# DUF2203 family protein: a nanobody, change by change

The target is a DUF2203 family protein from an Acidobacteriota bacterium.

Target sequence: MSNNWFTPHTARLAAQRLEPLASRVSREFRRLQVVAPMPVTEGPVEPAYFAAVCRFHRVARRLSHEGVLFRDLAKGWFEFPARRAGRTVLLAWRLGEPVPAGWSERGQRDGPLRLDESGPWDDPADAS

Starting nanobody, numbered sequentially along the chain: EVQLVESGGGLVQAGGSLRLSCVASGITPNNFFMAWYRQPPGNERDWVATILDTITFYADSVKGRFTVSRDNAKNTLYLQMNSLEPEDTATYYCWDPLNEIWGQGTLVTVSS

Predicted complex (target, then binder):
């Protein structure tokens, strides 16, 4: 069965292949932020908002279908789910930096990244 | 895979309030881009609200009464529903546009 997690090695390869798409996702999100004012509780949704959301969704779903998670799109920060010693962790992908930039436990996403890439890293190919 | 499970539905009097929850389980904890839909009895699913990072959007019929929010630590999306009206009666679904996954739904019945 196909799985949605990576190793540091496969994440590095995916980031190289997906960099143009990830850059586009970050740009479309920043454009959306420019046209999307504070949350509005009254009135119809402006057509410009709808169009911007649709443009963002189109590129974001493509990147998400590759198994990439979003951390901070304005900064160009993404994550790859991985499994380390049988636990799900998140490999950091920050545009313009070597991949992975580090890793974190799922529940500690806001903490400092861990830099030690030693394993064991579960390989999706071995999970089937 | 990712699964979405809604809860918090039930029977409530008109003018009342409910808070719905949608818990994401599985490997992908990304609640970045989520939406609520509802399906009134015998009708199509209608969009209710969307949250995209900190930006929220609402259908006209629920603006000012409903608030979408999330708790990233619990991988939970919320829909606070106030000033409920009988026309809010529906099965409420959460939707993950990135993974293209629907929850199973939670029924809300608003009586007169």
């Amino acid at each position: 069965m196909s799985n949605n997690w990576f190793t540091p090695h496969t994440a590095r390869l995916a980031a190289q292949r997906l960099e143009p798409l990830a850059s586009r996702v970050s740009r479309e999100f920043r454009r959306l932020q420019v046209v999307a004012p504070m949350p509005v509780t009254e009135g119809p949704v402006e057509p410009a908002y709808f169009a911007a959301v649709c443009r963002f969704h189109r590129v974001a779903r493509r990147l998400s279908h590759e198994g990439v998670l979003f951390r901070d799109l304005a900064k160009g920060w993404f994550e790859f789910p991985a499994r380390r010693a049988g636990r799900t962790v998140l490999l950091a992908w920050r545009l313009g930096e070597p991949v992975p930039a580090g890793w974190s436990e799922r529940g500690q996403r806001d903490g400092p990244l861990r830099l030690d890439e030693s394993g064991p890293w579960d390989d999706p190919a071995d999970a089937s | 895979e990712v699964q979405l499970v809604e809860s918090g539905g039930g029977l409530v009097q008109a003018g009342g309030s409910l808070r719905l929850s949608c818990v994401a389980s599985g490997i992908t904890p990304n609640n970045f881009f989520m939406a609520w839909y509802r399906q009134p009895p015998g009708n199509e699913r209608d969009w209710v609200a969307t949250i995209l990072d900190t930006i929220t959007f609402y259908a006209d019929s629920v603006k000012g009464r409903f608030t979408v929010s999330r708790d990233n630590a619990k991988n939970t999306l919320y829909l606070q529903m106030n000033s409920l009206e009988p026309e809010d009666t529906a099965t409420y679904y959460c939707w993950d546009p990135l993974n293209e996954i629907w929850g199973q739904g939670t029924l809300v019945t608003v009586s007169s």

The structures here are modelled, and the shifts in binding are a computational model's predictions, not laboratory observations.

## P29Y and N30Y

In CDR1, the binder's Pro29 rests against the target's Arg106, while Asn30 only grazes Leu69 and Phe70. What happens if both become tyrosine?

Result: the modelled interface deteriorates badly, and the starting design remains the incumbent. The model finds no placement it trusts, so no new contacts can be read. Two bulky neighbouring rings may be hard to fit here.

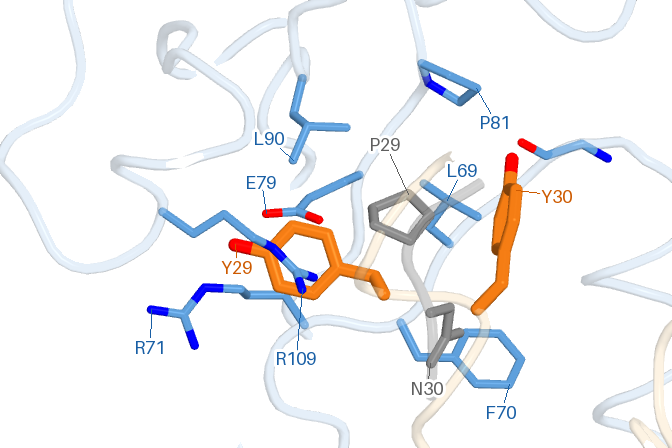
P29Y and N30Y near the target's Leu69, Phe70 and Arg109, with the old side chains gray, the new ones orange and the target's residues blue. Throughout, dashed lines are the polar contacts of just the one model drawn; the discussion ignores those that don't recur across predictions.

## N30S and L98M

Asn30 still lies lightly on the target's Leu69 and Phe70. In CDR3, the binder's Leu98 sits among Ala60, Ser64 and Phe70. Can serine and methionine take over?

Result: predicted affinity is far lower, and the incumbent stays. The pose becomes unreliable. Both changes look mild, and the contacts don't explain so large a loss.

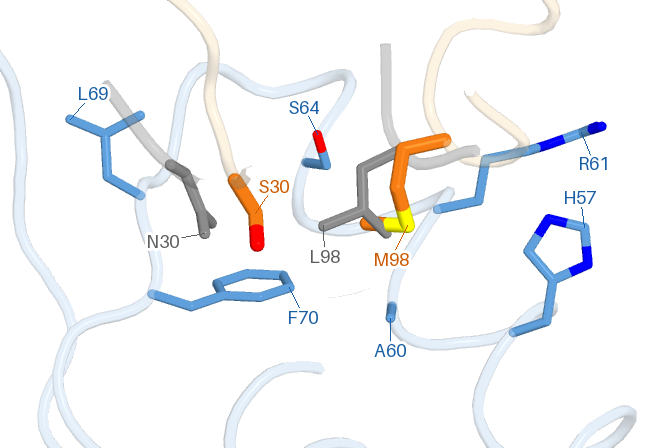
N30S and L98M near the target's Ala60, Ser64, Leu69 and Phe70.

## P29N, F32I, I55L and L98Y

Pro29 touches the target's Arg106, and Phe32 meets Phe29, Phe56, Phe70 and Leu73. Ile55, in CDR2, lies against Leu32 and Ala36, and Leu98 fills its place by Ala60, Ser64 and Phe70. How does the interface take all four changes at once?

Result: it deteriorates sharply in the model, which offers no dependable pose. The incumbent is kept. Tyrosine is much larger than leucine and may not fit at 98, but four changes came together and none can be singled out.

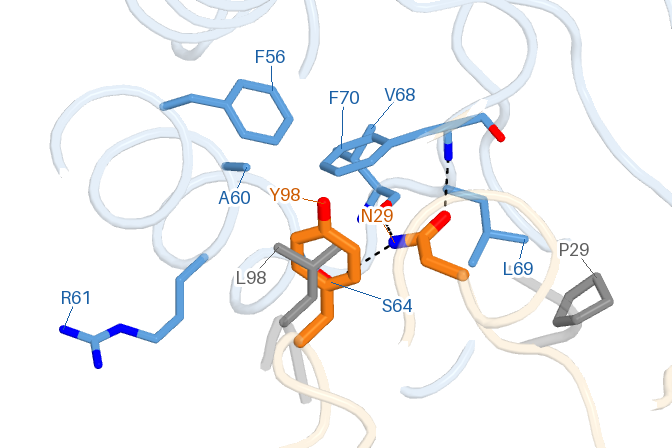
P29N and L98Y near the target's Ala60, Ser64, Leu69 and Phe70.

## F32N and L52T

The binder's Phe32 touches the target's Phe29, Phe56, Phe70 and Leu73. Leu52, in CDR2, touches Phe29, Leu32 and Phe56. What if both turn polar?

Result: a large drop in predicted affinity, with the binding pose no longer reliable. The incumbent holds. Polar side chains probably suit this greasy patch of the target poorly.

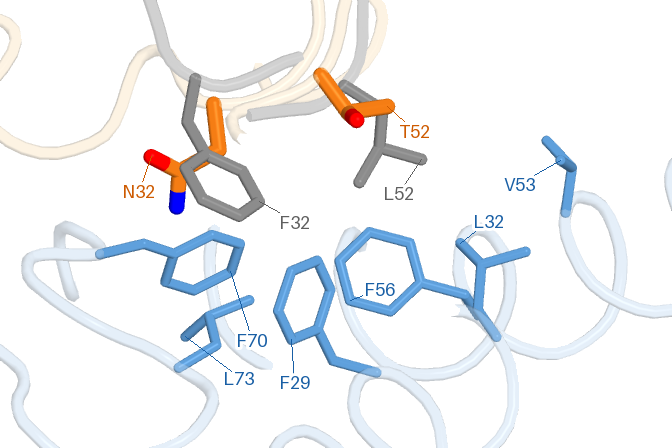
F32N and L52T near the target's Phe29, Leu32, Phe56 and Leu73, laid onto the earlier design's pose.

## P29Y, F32V, I55L and P97Y

Pro29, Phe32 and Ile55 keep the contacts already described. Pro97, in CDR3, touches the target's His57 and makes a backbone hydrogen bond to it. Does this set of four do better or worse?

Result: the modelled interface improves, and this design becomes the incumbent. The pose shifts. Val32 keeps Phe70 and Leu73, Leu55 reaches Phe29 and Leu32, and Tyr97 retains the backbone bond, while Tyr29 makes only slight contact with Leu69. The unchanged Asn30 now hydrogen-bonds to Ser64 and to the backbone of Val68, which may help offset contacts lost elsewhere. Credit belongs to the set.

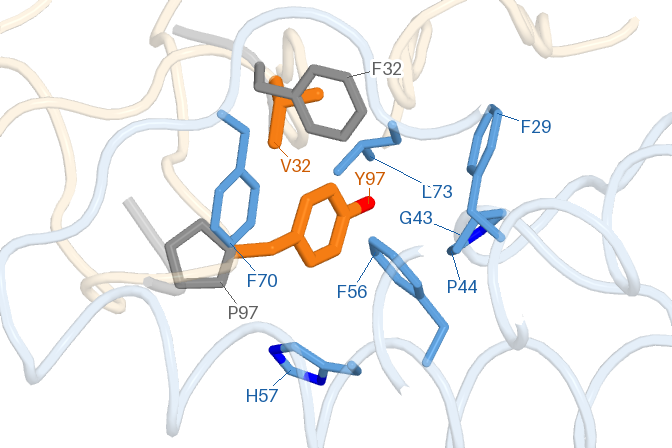
F32V and P97Y near the target's Phe56, His57, Phe70 and Leu73.

## L55S and L98N

Leu55 now touches the target's Phe29 and Leu32. Leu98 lies against Ala60, Arg61 and Phe70, with a backbone hydrogen bond to Arg61. Can small or polar side chains serve at these two places?

Result: predicted affinity is much lower, no trustworthy pose emerges, and the incumbent stands. Each change swaps a greasy side chain for a polar one, a likely mismatch with the target's Phe29, Leu32 and Phe70.

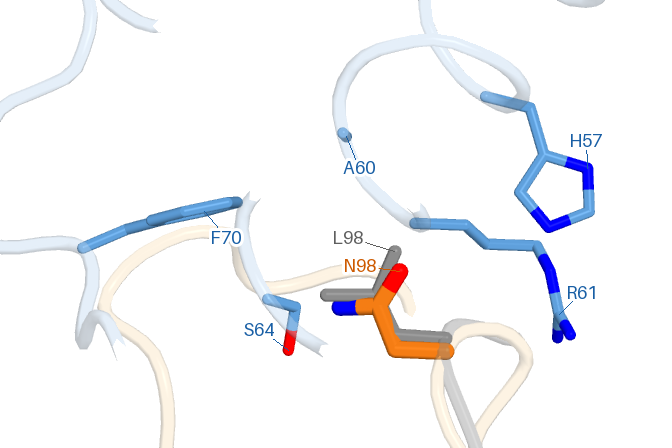
L98N near the target's Ala60, Arg61, Ser64 and Phe70, laid onto the earlier design's pose.

## F57W and E100S

In CDR2, the binder's Phe57 touches the target's Pro37 and Tyr49. In CDR3, Glu100 forms a salt bridge with Arg61. What do a larger ring and the loss of a charge do?

Result: the modelled interface is better, and the incumbent changes. Trp57 touches Pro39 and Tyr49 and adds a hydrogen bond to Tyr49. Ser100 gives up the salt bridge but hydrogen-bonds to Arg61. Tryptophan's size and its ability to hydrogen-bond may help, though the two changes aren't separated.

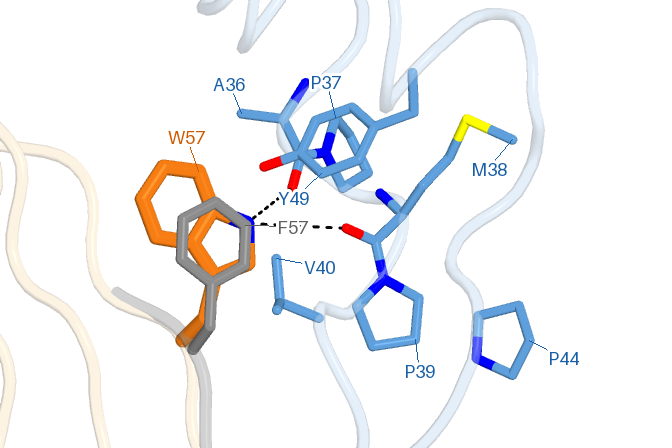
F57W near the target's Pro37, Pro39 and Tyr49.

## L55I and S100V

Leu55 now reaches the target's Phe29, Leu32, Gln33 and Ala36, and Ser100 hydrogen-bonds to Arg61. Would the branched side chains of isoleucine and valine do as well?

Result: no; predicted affinity falls steeply and the incumbent remains. The pose shifts, neither new residue keeps a lasting hold on the target, and Trp57 loses Tyr49. Valine's side chain cannot hydrogen-bond to Arg61, which may be part of the cause.

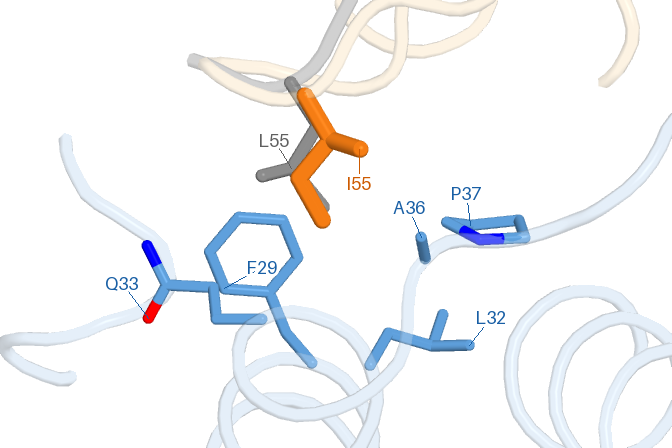
L55I near the target's Phe29, Leu32, Gln33 and Ala36.

## L52I and N99H

Leu52 touches the target's Phe29 and Phe56. Asn99, in CDR3, has only light contact with Arg61 and His65. Does either change matter?

Result: predicted affinity is essentially unchanged, so the incumbent is retained. Ile52 touches Phe29, Leu32 and Phe56, and His99 stays on the fringe, near Arg61 and Ser64. Leucine and isoleucine are alike in size and greasiness, which fits the flat outcome.

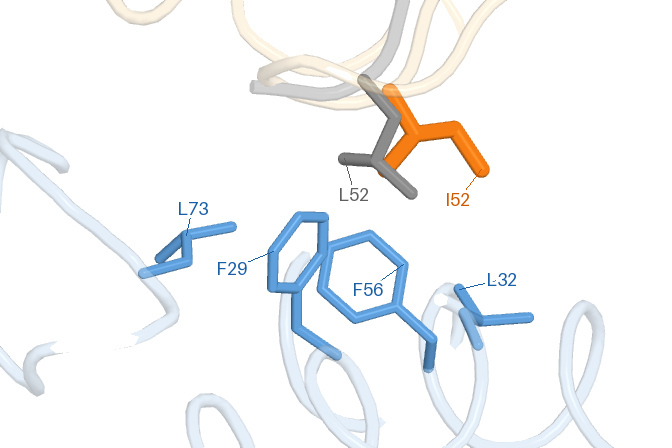
L52I near the target's Phe29, Leu32 and Phe56.

## T28M, Y97H, L98T and N99T

Thr28, in CDR1, touches the target's Pro81. Tyr97 makes backbone hydrogen bonds to His57 and Arg61. Leu98 sits against Ala60 and Arg61, and Asn99 stays at the edge. What follows from changing all four?

Result: the modelled interface deteriorates greatly, without a pose worth reading, and the incumbent is unchanged. Threonine is smaller and more polar than leucine, so L98T may contribute, but this round can't isolate it.

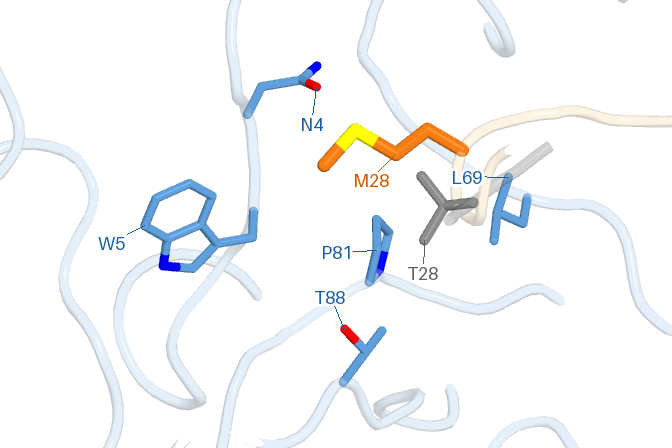
T28M near the target's Trp5, Leu69, Pro81 and Thr88.

## D53G and L98P

In CDR2, the binder's Asp53 touches the target's Phe29 and Leu73 but lies close to Asp72, which carries the same charge. Leu98 keeps its contacts with Ala60 and Arg61. Is removing the acid a relief?

Result: not in this pairing. Predicted affinity is far lower, the pose is unreliable, and the incumbent survives. Glycine has no side chain to touch Phe29 or Leu73, a possible cost, though L98P may be responsible instead.

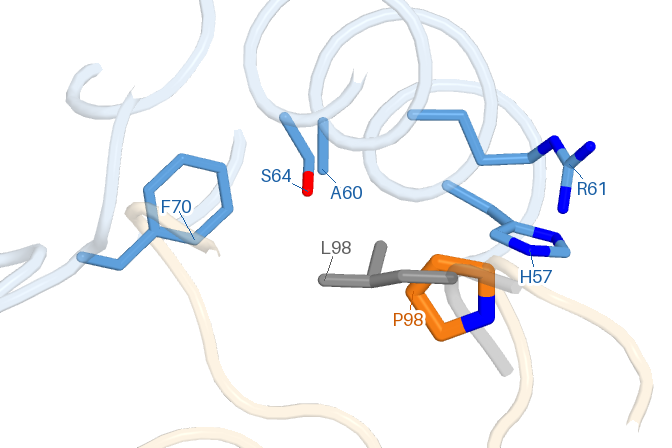
L98P near the target's Ala60, Arg61, Ser64 and Phe70, laid onto the earlier design's pose.

## I27D and L52I

The binder's Ile27, in CDR1, touches the target's Thr88 and makes a backbone hydrogen bond to Arg106. Leu52 touches Phe29 and Phe56. What does an acid at 27 do, with isoleucine at 52?

Result: predicted affinity is higher, and this design is the new incumbent. Asp27 keeps both earlier contacts and adds a hydrogen bond to Thr88, while Ile52 holds the same two phenylalanines. Since L52I was about neutral beside N99H, I27D is the likelier source of the gain, though it isn't tested alone.

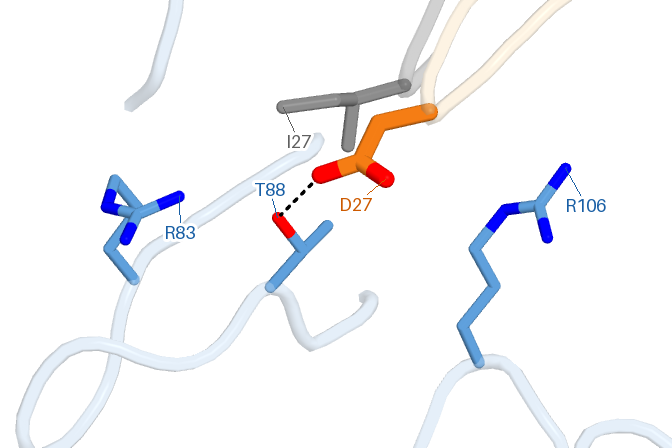
I27D near the target's Arg83, Thr88 and Arg106.

## D27Q and L98R

Asp27 has its hydrogen bond to the target's Thr88. Leu98 touches Ala60, Arg61 and Ser64, with backbone hydrogen bonds to Arg61 and His65. Can glutamine and arginine replace them?

Result: the modelled interface is far worse, with no credible pose, and the incumbent stays. Arginine at 98 would bring a positive charge close to the target's Arg61, a plausible source of repulsion.

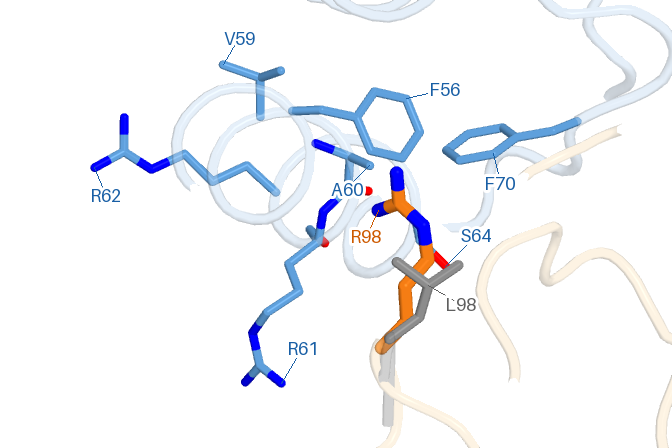
L98R near the target's Ala60, Arg61, Arg62 and Phe70, laid onto the earlier design's pose.

## N30H, L55I, Y58A and L98I

Asn30 hydrogen-bonds to the target's Ser64 and to the backbone of Val68 and Phe70. Leu55 touches Phe29, Leu32 and Gln33, Tyr58 lies loosely by Val40 and Thr41, and Leu98 is as before. Do these replacements preserve the interface?

Result: predicted affinity collapses, the model can't place the binder reliably, and the incumbent continues. Isoleucine is as greasy as leucine, so greasiness alone doesn't explain the loss, nor do the contacts say which change matters.

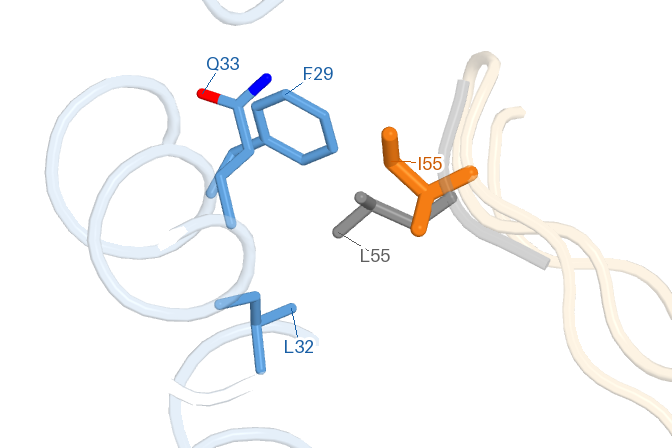
L55I near the target's Phe29, Leu32 and Gln33, laid onto the earlier design's pose.

## T28I, N30E, L55Q and S100E

Thr28 touches the target's Leu69, and Asn30 and Leu55 hold the contacts just described. Ser100 hydrogen-bonds to Arg61. What if 28 turns greasy, 55 polar, and 30 and 100 acidic?

Result: the modelled interface is much worse, and the incumbent is kept. Ile28 gains Pro81 and Thr88, and Glu100 forms a salt bridge with Arg61. But Glu30 loses Ser64, Gln55 keeps only Phe29, and Trp57 loses its hydrogen bond to Tyr49. A polar side chain at 55 probably suits Leu32 poorly.

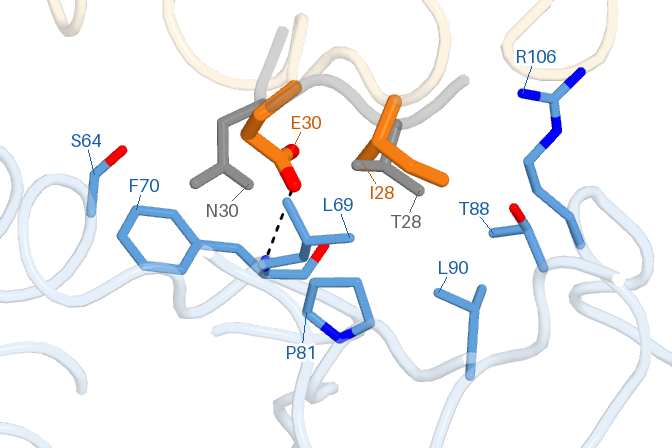
T28I and N30E near the target's Ser64, Leu69, Phe70 and Pro81.

## N30R and V32A

Asn30 still bonds to the target's Ser64 and the backbone of Val68 and Phe70. Val32 touches Phe70 and Leu73. Would a long positive side chain and a shorter greasy one serve?

Result: predicted affinity is lower, plainly but less drastically than in many rounds, and the incumbent stands. Arg30 gains a salt bridge with Glu79 but sits near Arg71 and Arg109, where like charges may repel. Ala32 keeps Phe70 and loses Leu73.

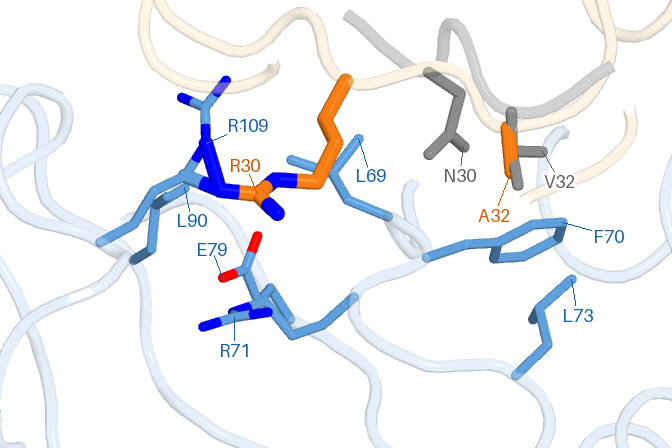
N30R and V32A near the target's Phe70, Arg71, Leu73, Glu79 and Arg109.

## The final design

The best design overall is the one from the I27D and L52I round, with a large predicted improvement over the start.

Final nanobody: EVQLVESGGGLVQAGGSLRLSCVASGDTYNNVFMAWYRQPPGNERDWVATIIDTLTWYADSVKGRFTVSRDNAKNTLYLQMNSLEPEDTATYYCWDYLNSIWGQGTLVTVSS

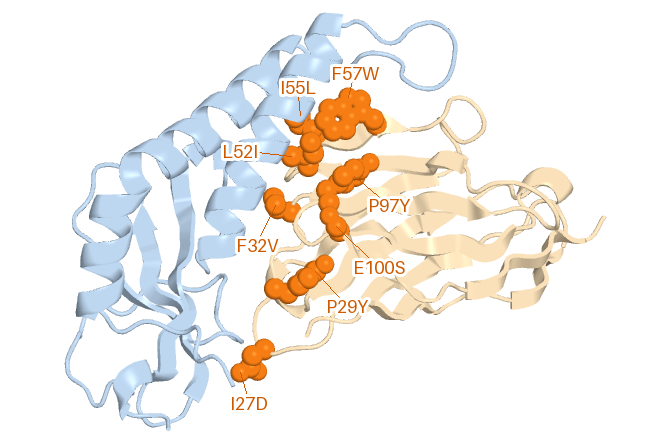
The whole final complex, with the target pale blue, the binder pale orange and the side chains that differ from the start shown as orange spheres.

## What this target wants from a binder

The predictions favor a greasy CDR2 and CDR1 core: isoleucine or leucine at 52, leucine at 55 and valine at 32, facing the target's Phe29, Leu32, Phe56, Phe70 and Leu73. Polar replacements at these positions appear only in losing rounds, and so does isoleucine at 55 once leucine is there.

Leucine at 98 looks like an anchor beside Ala60 and Arg61. Seven different replacements all fall in heavily losing rounds, though always with other changes. Asparagine at 30 is similar: its hydrogen bonds to Ser64 and nearby backbone accompany the better designs, and none of five replacements appears in a winning round.

At the edges, the predictions favor aspartate at 27 by Thr88, tryptophan at 57 by Tyr49, and serine at 100 by Arg61. A salt bridge at 100 isn't enough to rescue a design. Avoid adding positive charge near the target's arginines, and treat Asp53, close to Asp72, as an open question.